Predicted effects of antibody edits at the surface of a Ktedonobacteraceae HMA domain

The binder, an antibody Fv, covered a surface of an HMA domain-containing protein from Ktedonobacteraceae where a glutamate-bearing helix lay beside loops and strands. All complexes described here were computer models, and every binding outcome was predicted from them rather than measured.

Target sequence: MQETTKLTLPKIGCQGCMNKVTNAITNLPGVEIVQTDVPAKAVVIRYAPEQVTLAQIEGELEKVKHIIGSAEPYTIQA

Starting design: VH: EVQLVESGGGLVQPGGSLRLSCAASGFTFGNSRMNWVRQAPGKGLEWVANISQSGAFIYYVDSVRGRFTISRDNAKNSLYLQMNSLRAEDTAVYYCARAQYDKVGGGYELIAYWGQGTLVTVSS VL: DIQMTQSPSTLSASVGDRVTITCRASQSIDDDLAWYQQKPRKAPKLLIYKASSLHSGVPSRFSGSGSGTEFTLTISSLQPDDFATYYCQQDDPLRYTFGGGTKVEIK

The two are predicted to dock like this:
Amino acid sequence: MQETTKLTLPKIGCQGCMNKVTNAITNLPGVEIVQTDVPAKAVVIRYAPEQVTLAQIEGELEKVKHIIGSAEPYTIQA
Amino acid sequence: EVQLVESGGGLVQPGGSLRLSCAASGFTFGNSRMNWVRQAPGKGLEWVANISQSGAFIYYVDSVRGRFTISRDNAKNSLYLQMNSLRAEDTAVYYCARAQYDKVGGGYELIAYWGQGTLVTVSS
Amino acid sequence: DIQMTQSPSTLSASVGDRVTITCRASQSIDDDLAWYQQKPRKAPKLLIYKASSLHSGVPSRFSGSGSGTEFTLTISSLQPDDFATYYCQQDDPLRYTFGGGTKVEIK
């Protein structure tokens, strides 16, 4: 079952930072970037929790010196 | 409303151990990074430890590294601090604190929610 | 680690006075600075975040300014409720550092 989650990333300052974040997250197989919003410092991802854990996402972000400020369920228009 | 309630403080001899607990309610606990902050009697505030949402990433102030262990149980909405090899300098009120992300002002982490604290006294 | 130095450590003032507290960071922290108020036997209360933004419910007599390494908290007209200890904090999401505190006392 896939979940859609909004990650807020307090260290994002520009599109370059967002590109590093999205590249790092997509190193995890099965993670989809749904949308990004640099002014809001947010990325919305879709993934299956049984295949990819929040801890693994945290780990990829830590490798590029970013952290999750908050992780919230996100509902997009079906 | 957000509530954080610490417990487990007390009197302990140097070299002893204590485990502090913090019960959280009024928010989705697993969505927030959590902190312990302490204040020695008559002294200022000192950040002690931080733990990520999943519990996988943990940071300590140097003075407690190797002696204190922060952990969380998201199913029980609980934060913990295991304190080993306690020293007189660890005597303080220990606060559980929630990092609050401010979405409007640029996405920075805020420590806006604090418990009332639990006192740990390390004395012979 | 970033060191935060507050001055003065103690300040005596009267109701109605303008009070200014200074905080200096050992290296640039841009505007990632918060101010807290703490009364005896109580948890700290957030006043200012992002150097100059008032937290919800904080009276407008409180203001913050500065960026880089030098920051100030100003109370434009001191009230009886404002006698407390004030702390600055650099707001690095992984490693927070507090200043040593400034106790504001009644003259």

Numbering is sequential along each chain and follows no antibody scheme. Binder residues are marked VH or VL, and unmarked residues belong to the target. Initially, CDR-H2 lay against the target helix at Ala55, Glu58, Gly59 and Glu62, while CDR-H3 reached Thr8, Pro10, Gly69 and Glu72. CDR-H1 and CDR-L3 both met the target loop at Ile67.

(1) The first candidate changed VH Tyr101 to Phe and VH Glu109 to Leu, both in CDR-H3. The tyrosine had rested against target Thr8, Pro10 and Gly69, whereas the glutamate had no consistent partner. Predicted affinity was higher, and both edits were kept. Phenylalanine preserved the ring's contacts, leucine reached Pro10 and Gly69, and the VH Gly107 backbone gained a hydrogen bond to Lys41. Replacing a charge with a nonpolar group beside the proline may have helped, although neither edit was tested alone.

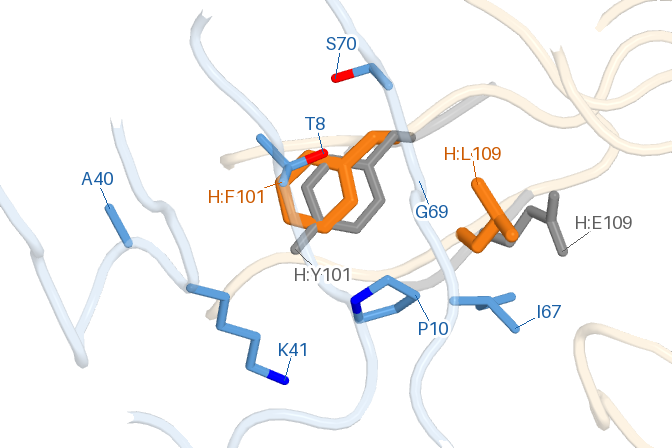
VH Tyr101 to Phe and VH Glu109 to Leu are shown near Thr8, Pro10 and Gly69, with old side chains gray, new ones orange and target residues blue. In every panel, a dashed line is a polar contact in that particular model; only those that persist from model to model count as bonds in the text.

(2) In CDR-H1, VH Asn31 was changed to Ser. The asparagine had touched Ala71 and Glu72, hydrogen bonding to the Ala71 backbone through both its side chain and its main chain. This candidate ranked better and became the best design so far. Serine kept the main-chain bond and the Glu72 contact, but the side-chain bond disappeared, as did the bond from VH Gly107 to Lys41. These contacts did not explain the gain.

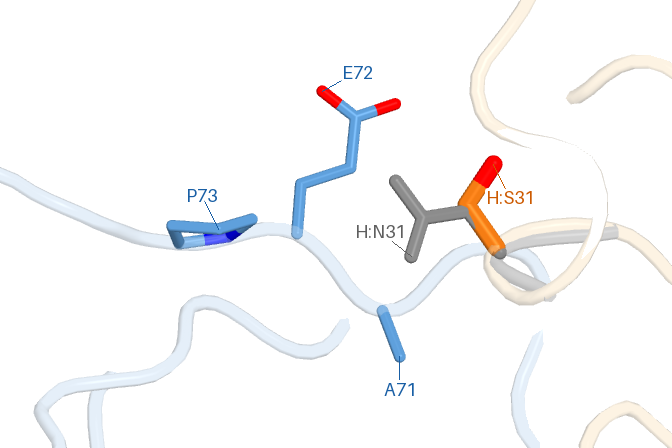
VH Asn31 to Ser is shown beside target Ala71, Glu72 and Pro73.

(3) VH Ser31 to Tyr was combined with VH Ser32 to Asn. The first serine had bonded to the Ala71 backbone and touched Glu72, and the second had only grazed Gly69. The pair was predicted to impair binding and was dropped. Tyrosine lay across Ala71, Glu72 and Pro73 without the main-chain bond, and asparagine found no stable contact. The bulky ring may have held the two backbones apart.

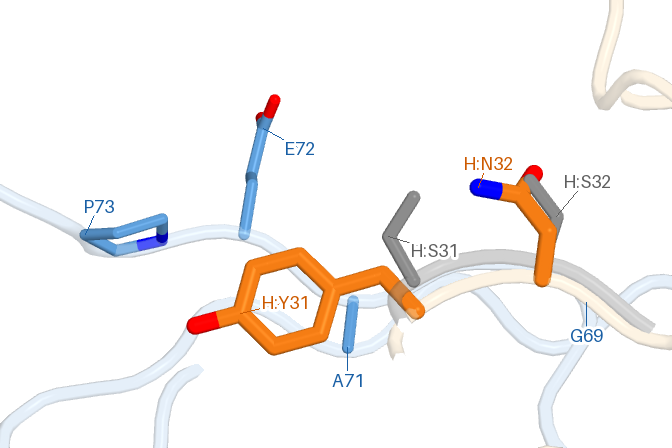
VH Ser31 to Tyr and VH Ser32 to Asn appear with target Gly69, Ala71, Glu72 and Pro73.

(4) The next edits were VH Ser31 to Asp, beside Ala71 and Glu72, and VH Phe57 to Leu in CDR-H2, where the ring had covered Glu58, Gly59 and Glu62. Predicted affinity was lower, and neither was retained. Aspartate touched Ala71 but lost the main-chain bond and brought a negative charge near Glu72. Leucine no longer reached Gly59. Charge repulsion was a plausible cause, though this candidate could not separate the edits.

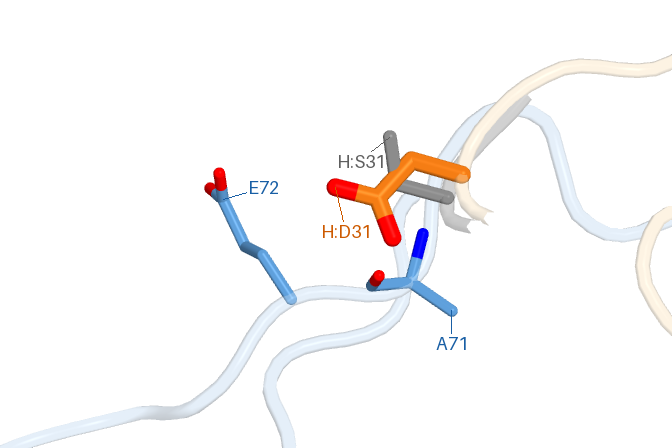
VH Ser31 to Asp is drawn with target Ala71 and Glu72.

(5) VL Asp32, a CDR-L1 residue without a lasting target contact, was changed to Glu. The ranking was essentially unchanged, and aspartate stayed. Glutamate also failed to engage the target, so lengthening the side chain at the same charge probably altered little.

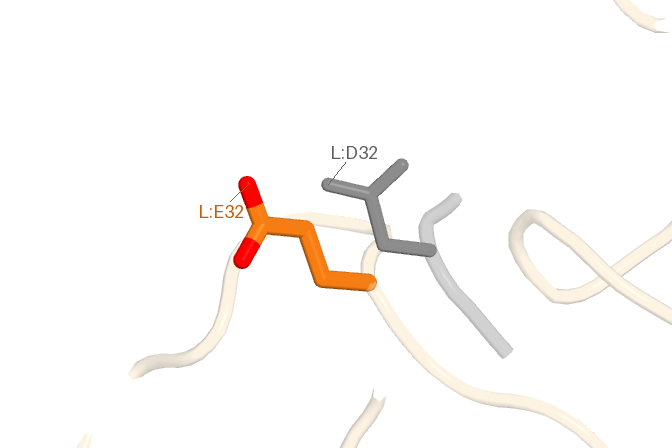
VL Asp32 to Glu is shown, with no target residue near enough to draw.

(6) Within CDR-H2, VH Gln53 to Leu accompanied VH Ile58 to Pro. Glutamine had touched Ile68 and hydrogen bonded to the backbones of Ile68 and Gly69, while isoleucine had no regular contact. The edits were predicted to improve binding, and both were carried forward. Leucine settled among target Leu54, Ile68, Ser70 and Ala71 and kept the position's main-chain bond to Glu58. A few contacts lapsed elsewhere, including that of VH Ser31 with Glu72. Nonpolar burial may have outweighed the lost hydrogen bonds, but the proline, though it did not engage the target, could have contributed by shaping the loop.

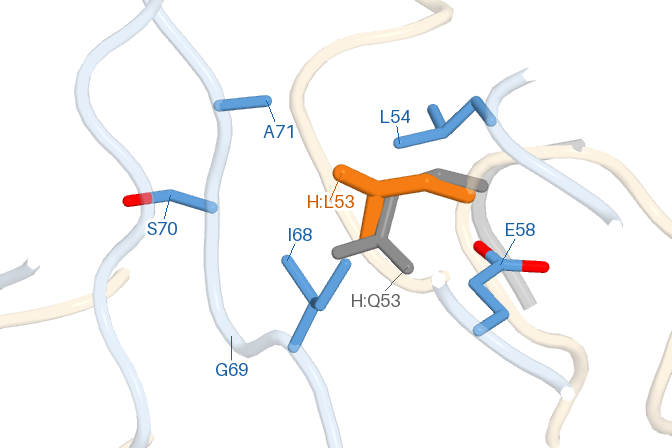
VH Gln53 to Leu is shown among target Leu54, Glu58, Ile68, Gly69, Ser70 and Ala71.

(7) This candidate carried VH Ser54 to Lys and VH Gly107 to Tyr. Serine had sat against target Leu54 and Ala55, bonding to Glu58 through hydroxyl and backbone, and glycine had brushed Pro10 and Lys41. It ranked far worse and was discarded. No reliable binding arrangement emerged, so new contacts could not be assigned. Either large side chain might have crowded the interface, and lysine also removed the hydroxyl that served Glu58.

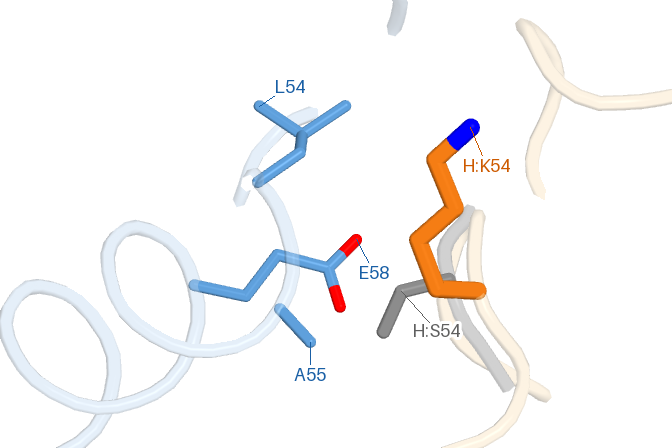
VH Ser54 to Lys appears with target Leu54, Ala55 and Glu58.

(8) VH Phe57 to Asn was paired with VL His55 to Tyr in CDR-L2. The phenylalanine had spanned Glu58, Gly59 and Glu62, and the histidine had lain outside the interface. Predicted affinity was lower, leaving the best design so far in place. Asparagine hydrogen bonded to Glu58 and touched Glu62, while tyrosine remained uninvolved. A small polar group probably replaced the ring's coverage of the helix poorly.

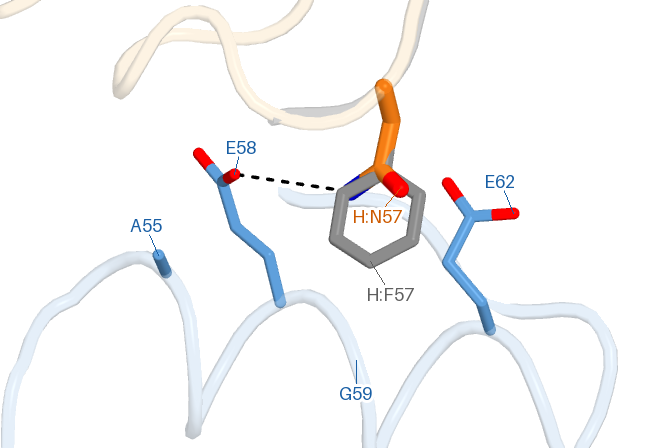
VH Phe57 to Asn is drawn against target Glu58, Gly59 and Glu62.

(9) VH Arg33 to Trp in CDR-H1 was tested with VH Leu109 to Ser. Arginine had lain along Ile67 and bonded to the Ile68 backbone, and leucine had covered Pro10 and Gly69. The candidate ranked worse and was set aside. Tryptophan kept the arginine's interactions and added Gly69, but serine lost touch with the target, and VH Phe101 exchanged Thr8 and Lys41 for Gly69. Losing the leucine's nonpolar surface was a likely cost, although tryptophan may have shared responsibility.

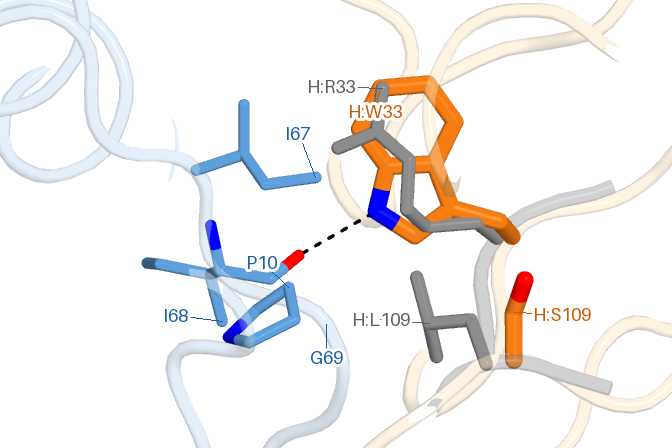
VH Arg33 to Trp and VH Leu109 to Ser are shown with target Pro10, Ile67, Ile68 and Gly69.

(10) The edits were VH Ser52 to Arg and VL Pro93 to Leu. Serine had hydrogen bonded to Glu58, and the CDR-L3 proline had pressed against Ile67. Predicted affinity was far lower, and both were rejected. Arginine formed a salt bridge with Glu62, bonded to the His66 backbone and touched Glu58 and Ile67, whereas leucine only skimmed Lys11 and Ile67. The serine's bond was gone, VH Leu53 left Leu54, and VH Leu109 left Gly69. The new polar interactions apparently could not offset a disturbed fit around them.

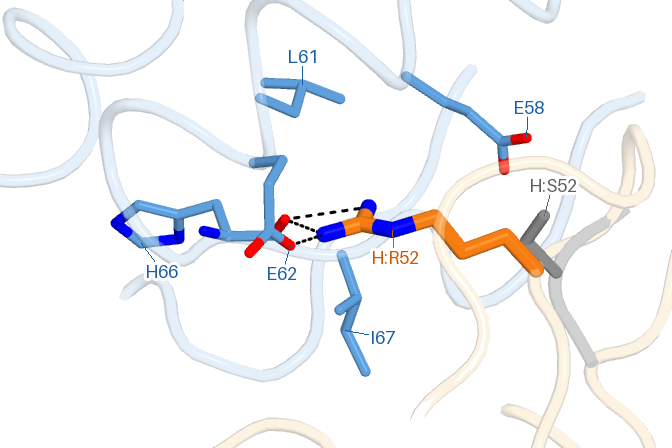
VH Ser52 to Arg appears among target Glu58, Glu62, His66 and Ile67.

(11) VH Ser54 to Leu and VH Phe57 to Arg both faced the helix, where serine had bonded to Glu58 and phenylalanine had covered Glu58, Gly59 and Glu62. Together they were predicted to impair binding severely, and neither was kept. The binder could not be placed with confidence. As in candidate 7, a large residue had replaced VH Ser54, suggesting a need for a small hydrogen-bonding side chain, though a second edit was present each time.

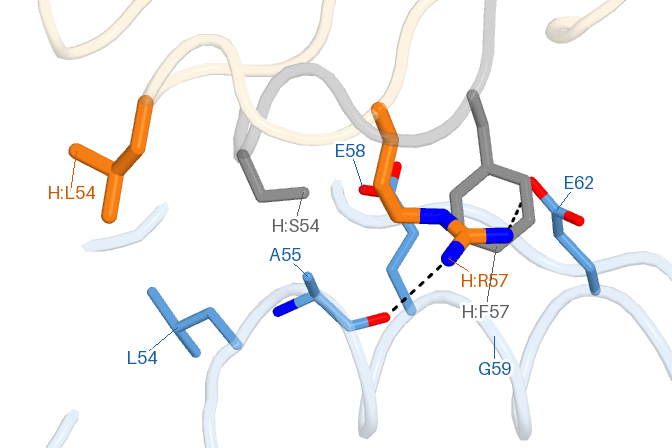
VH Ser54 to Leu and VH Phe57 to Arg are drawn with target Leu54, Ala55, Glu58, Gly59 and Glu62.

(12) VH Phe57 to Leu was then made alone, removing the ring from Glu58, Gly59 and Glu62. Predicted affinity was about the same, and phenylalanine was retained. Leucine touched both glutamates but missed Gly59, so a sizeable nonpolar group seemed sufficient. This pointed to VH Asp31 as the likelier liability in candidate 4, although the surrounding design had since changed.

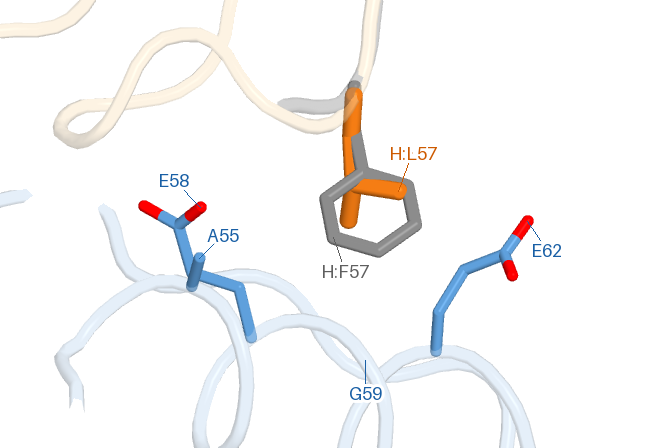
VH Phe57 to Leu is shown beside target Glu58, Gly59 and Glu62.

(13) VH Phe101, which by then contacted Thr8, Pro10 and Lys41, was changed to Met. The candidate ranked about level with the best design so far and was not adopted. Methionine held Thr8 and Pro10 and traded Lys41 for Gly69 and Ser70. This patch appeared to accept nonpolar bulk with or without a ring.

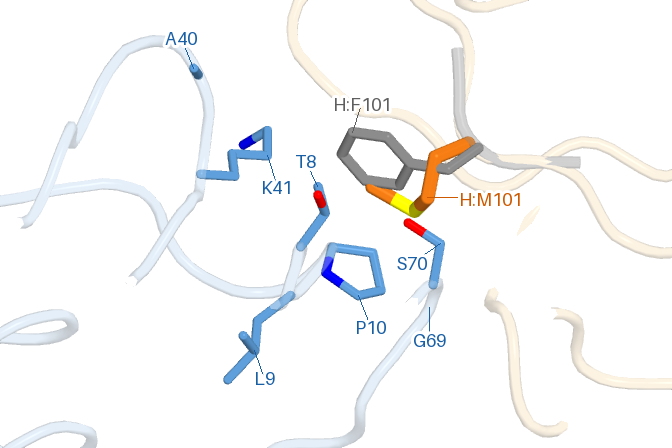
VH Phe101 to Met appears with target Thr8, Pro10, Lys41, Gly69 and Ser70.

(14) VH Arg33 to Tyr replaced the side chain that lay along Ile67 and bonded to the Ile68 backbone. The edit was predicted to impair binding and was not kept. Tyrosine touched both isoleucines but made no hydrogen bond to that backbone. The missing bond may explain the decline, as may the loss of arginine's charge and flexibility, which tryptophan had also lacked.

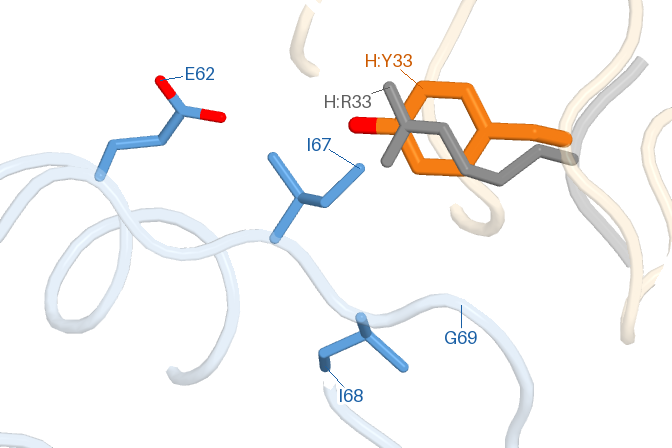
VH Arg33 to Tyr is drawn near target Glu62, Ile67, Ile68 and Gly69.

(15) VH Ser31 to Asn was combined with VH Ala56 to Gly. In this background the serine had only glancing contact with Gly69, Ser70 and Ala71, and alanine leaned on Ala55. Predicted affinity scarcely moved, and neither edit was adopted. Asparagine recovered its main-chain and side-chain bonds to Ala71, while glycine left Ala55 and just brushed Glu58. A gain and a loss may have cancelled, or both edits may have mattered little.

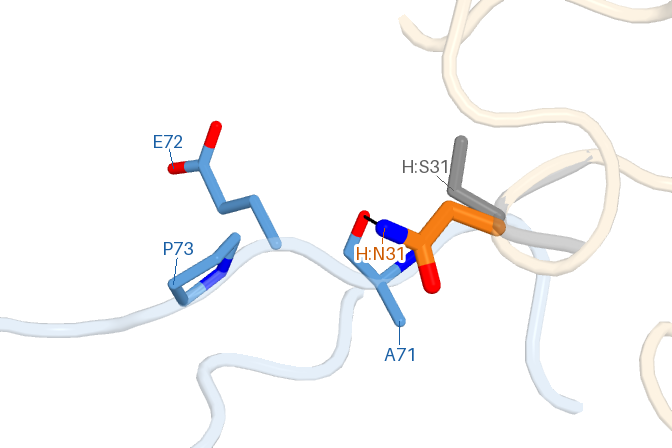
VH Ser31 to Asn is shown with target Ala71, Glu72 and Pro73.

Candidate 6 was the best overall. It ranked far better than the starting design and had a confidently predicted interface. It carried VH Asn31 to Ser, VH Gln53 to Leu, VH Ile58 to Pro, VH Tyr101 to Phe and VH Glu109 to Leu, with VL unchanged.

Final design: VH: EVQLVESGGGLVQPGGSLRLSCAASGFTFGSSRMNWVRQAPGKGLEWVANISLSGAFPYYVDSVRGRFTISRDNAKNSLYLQMNSLRAEDTAVYYCARAQFDKVGGGYLLIAYWGQGTLVTVSS VL: DIQMTQSPSTLSASVGDRVTITCRASQSIDDDLAWYQQKPRKAPKLLIYKASSLHSGVPSRFSGSGSGTEFTLTISSLQPDDFATYYCQQDDPLRYTFGGGTKVEIK

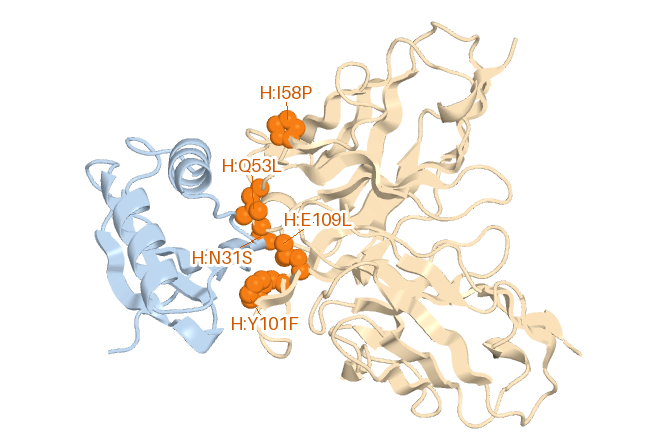
The whole final complex is shown with the target pale blue, the binder pale orange and side chains that differ from the start as orange spheres.

Overall, the predictions favored small hydrogen-bond donors at target Glu58, supplied by VH Ser52 and VH Ser54, with nonpolar side chains nearby. These were VH Leu53 beside Leu54 and Ile68, and phenylalanine or leucine at VH position 57 over the helix. Around Pro10, the models favored phenylalanine or methionine at VH position 101 together with VH Leu109. The Ile67 loop was held by VH Arg33, with its bond to the Ile68 backbone, and by VL Pro93 and VL Leu94. The last of these was never varied, nor was VH Tyr59, which bonded to Glu62. The predictions disfavored large residues at VH positions 52 and 54, aromatics at VH 33, tyrosine or aspartate at VH 31, polar residues at VH 57 and 109, and leucine at VL 93. Apart from tyrosine at VH 33, each of these cautions rested on paired edits.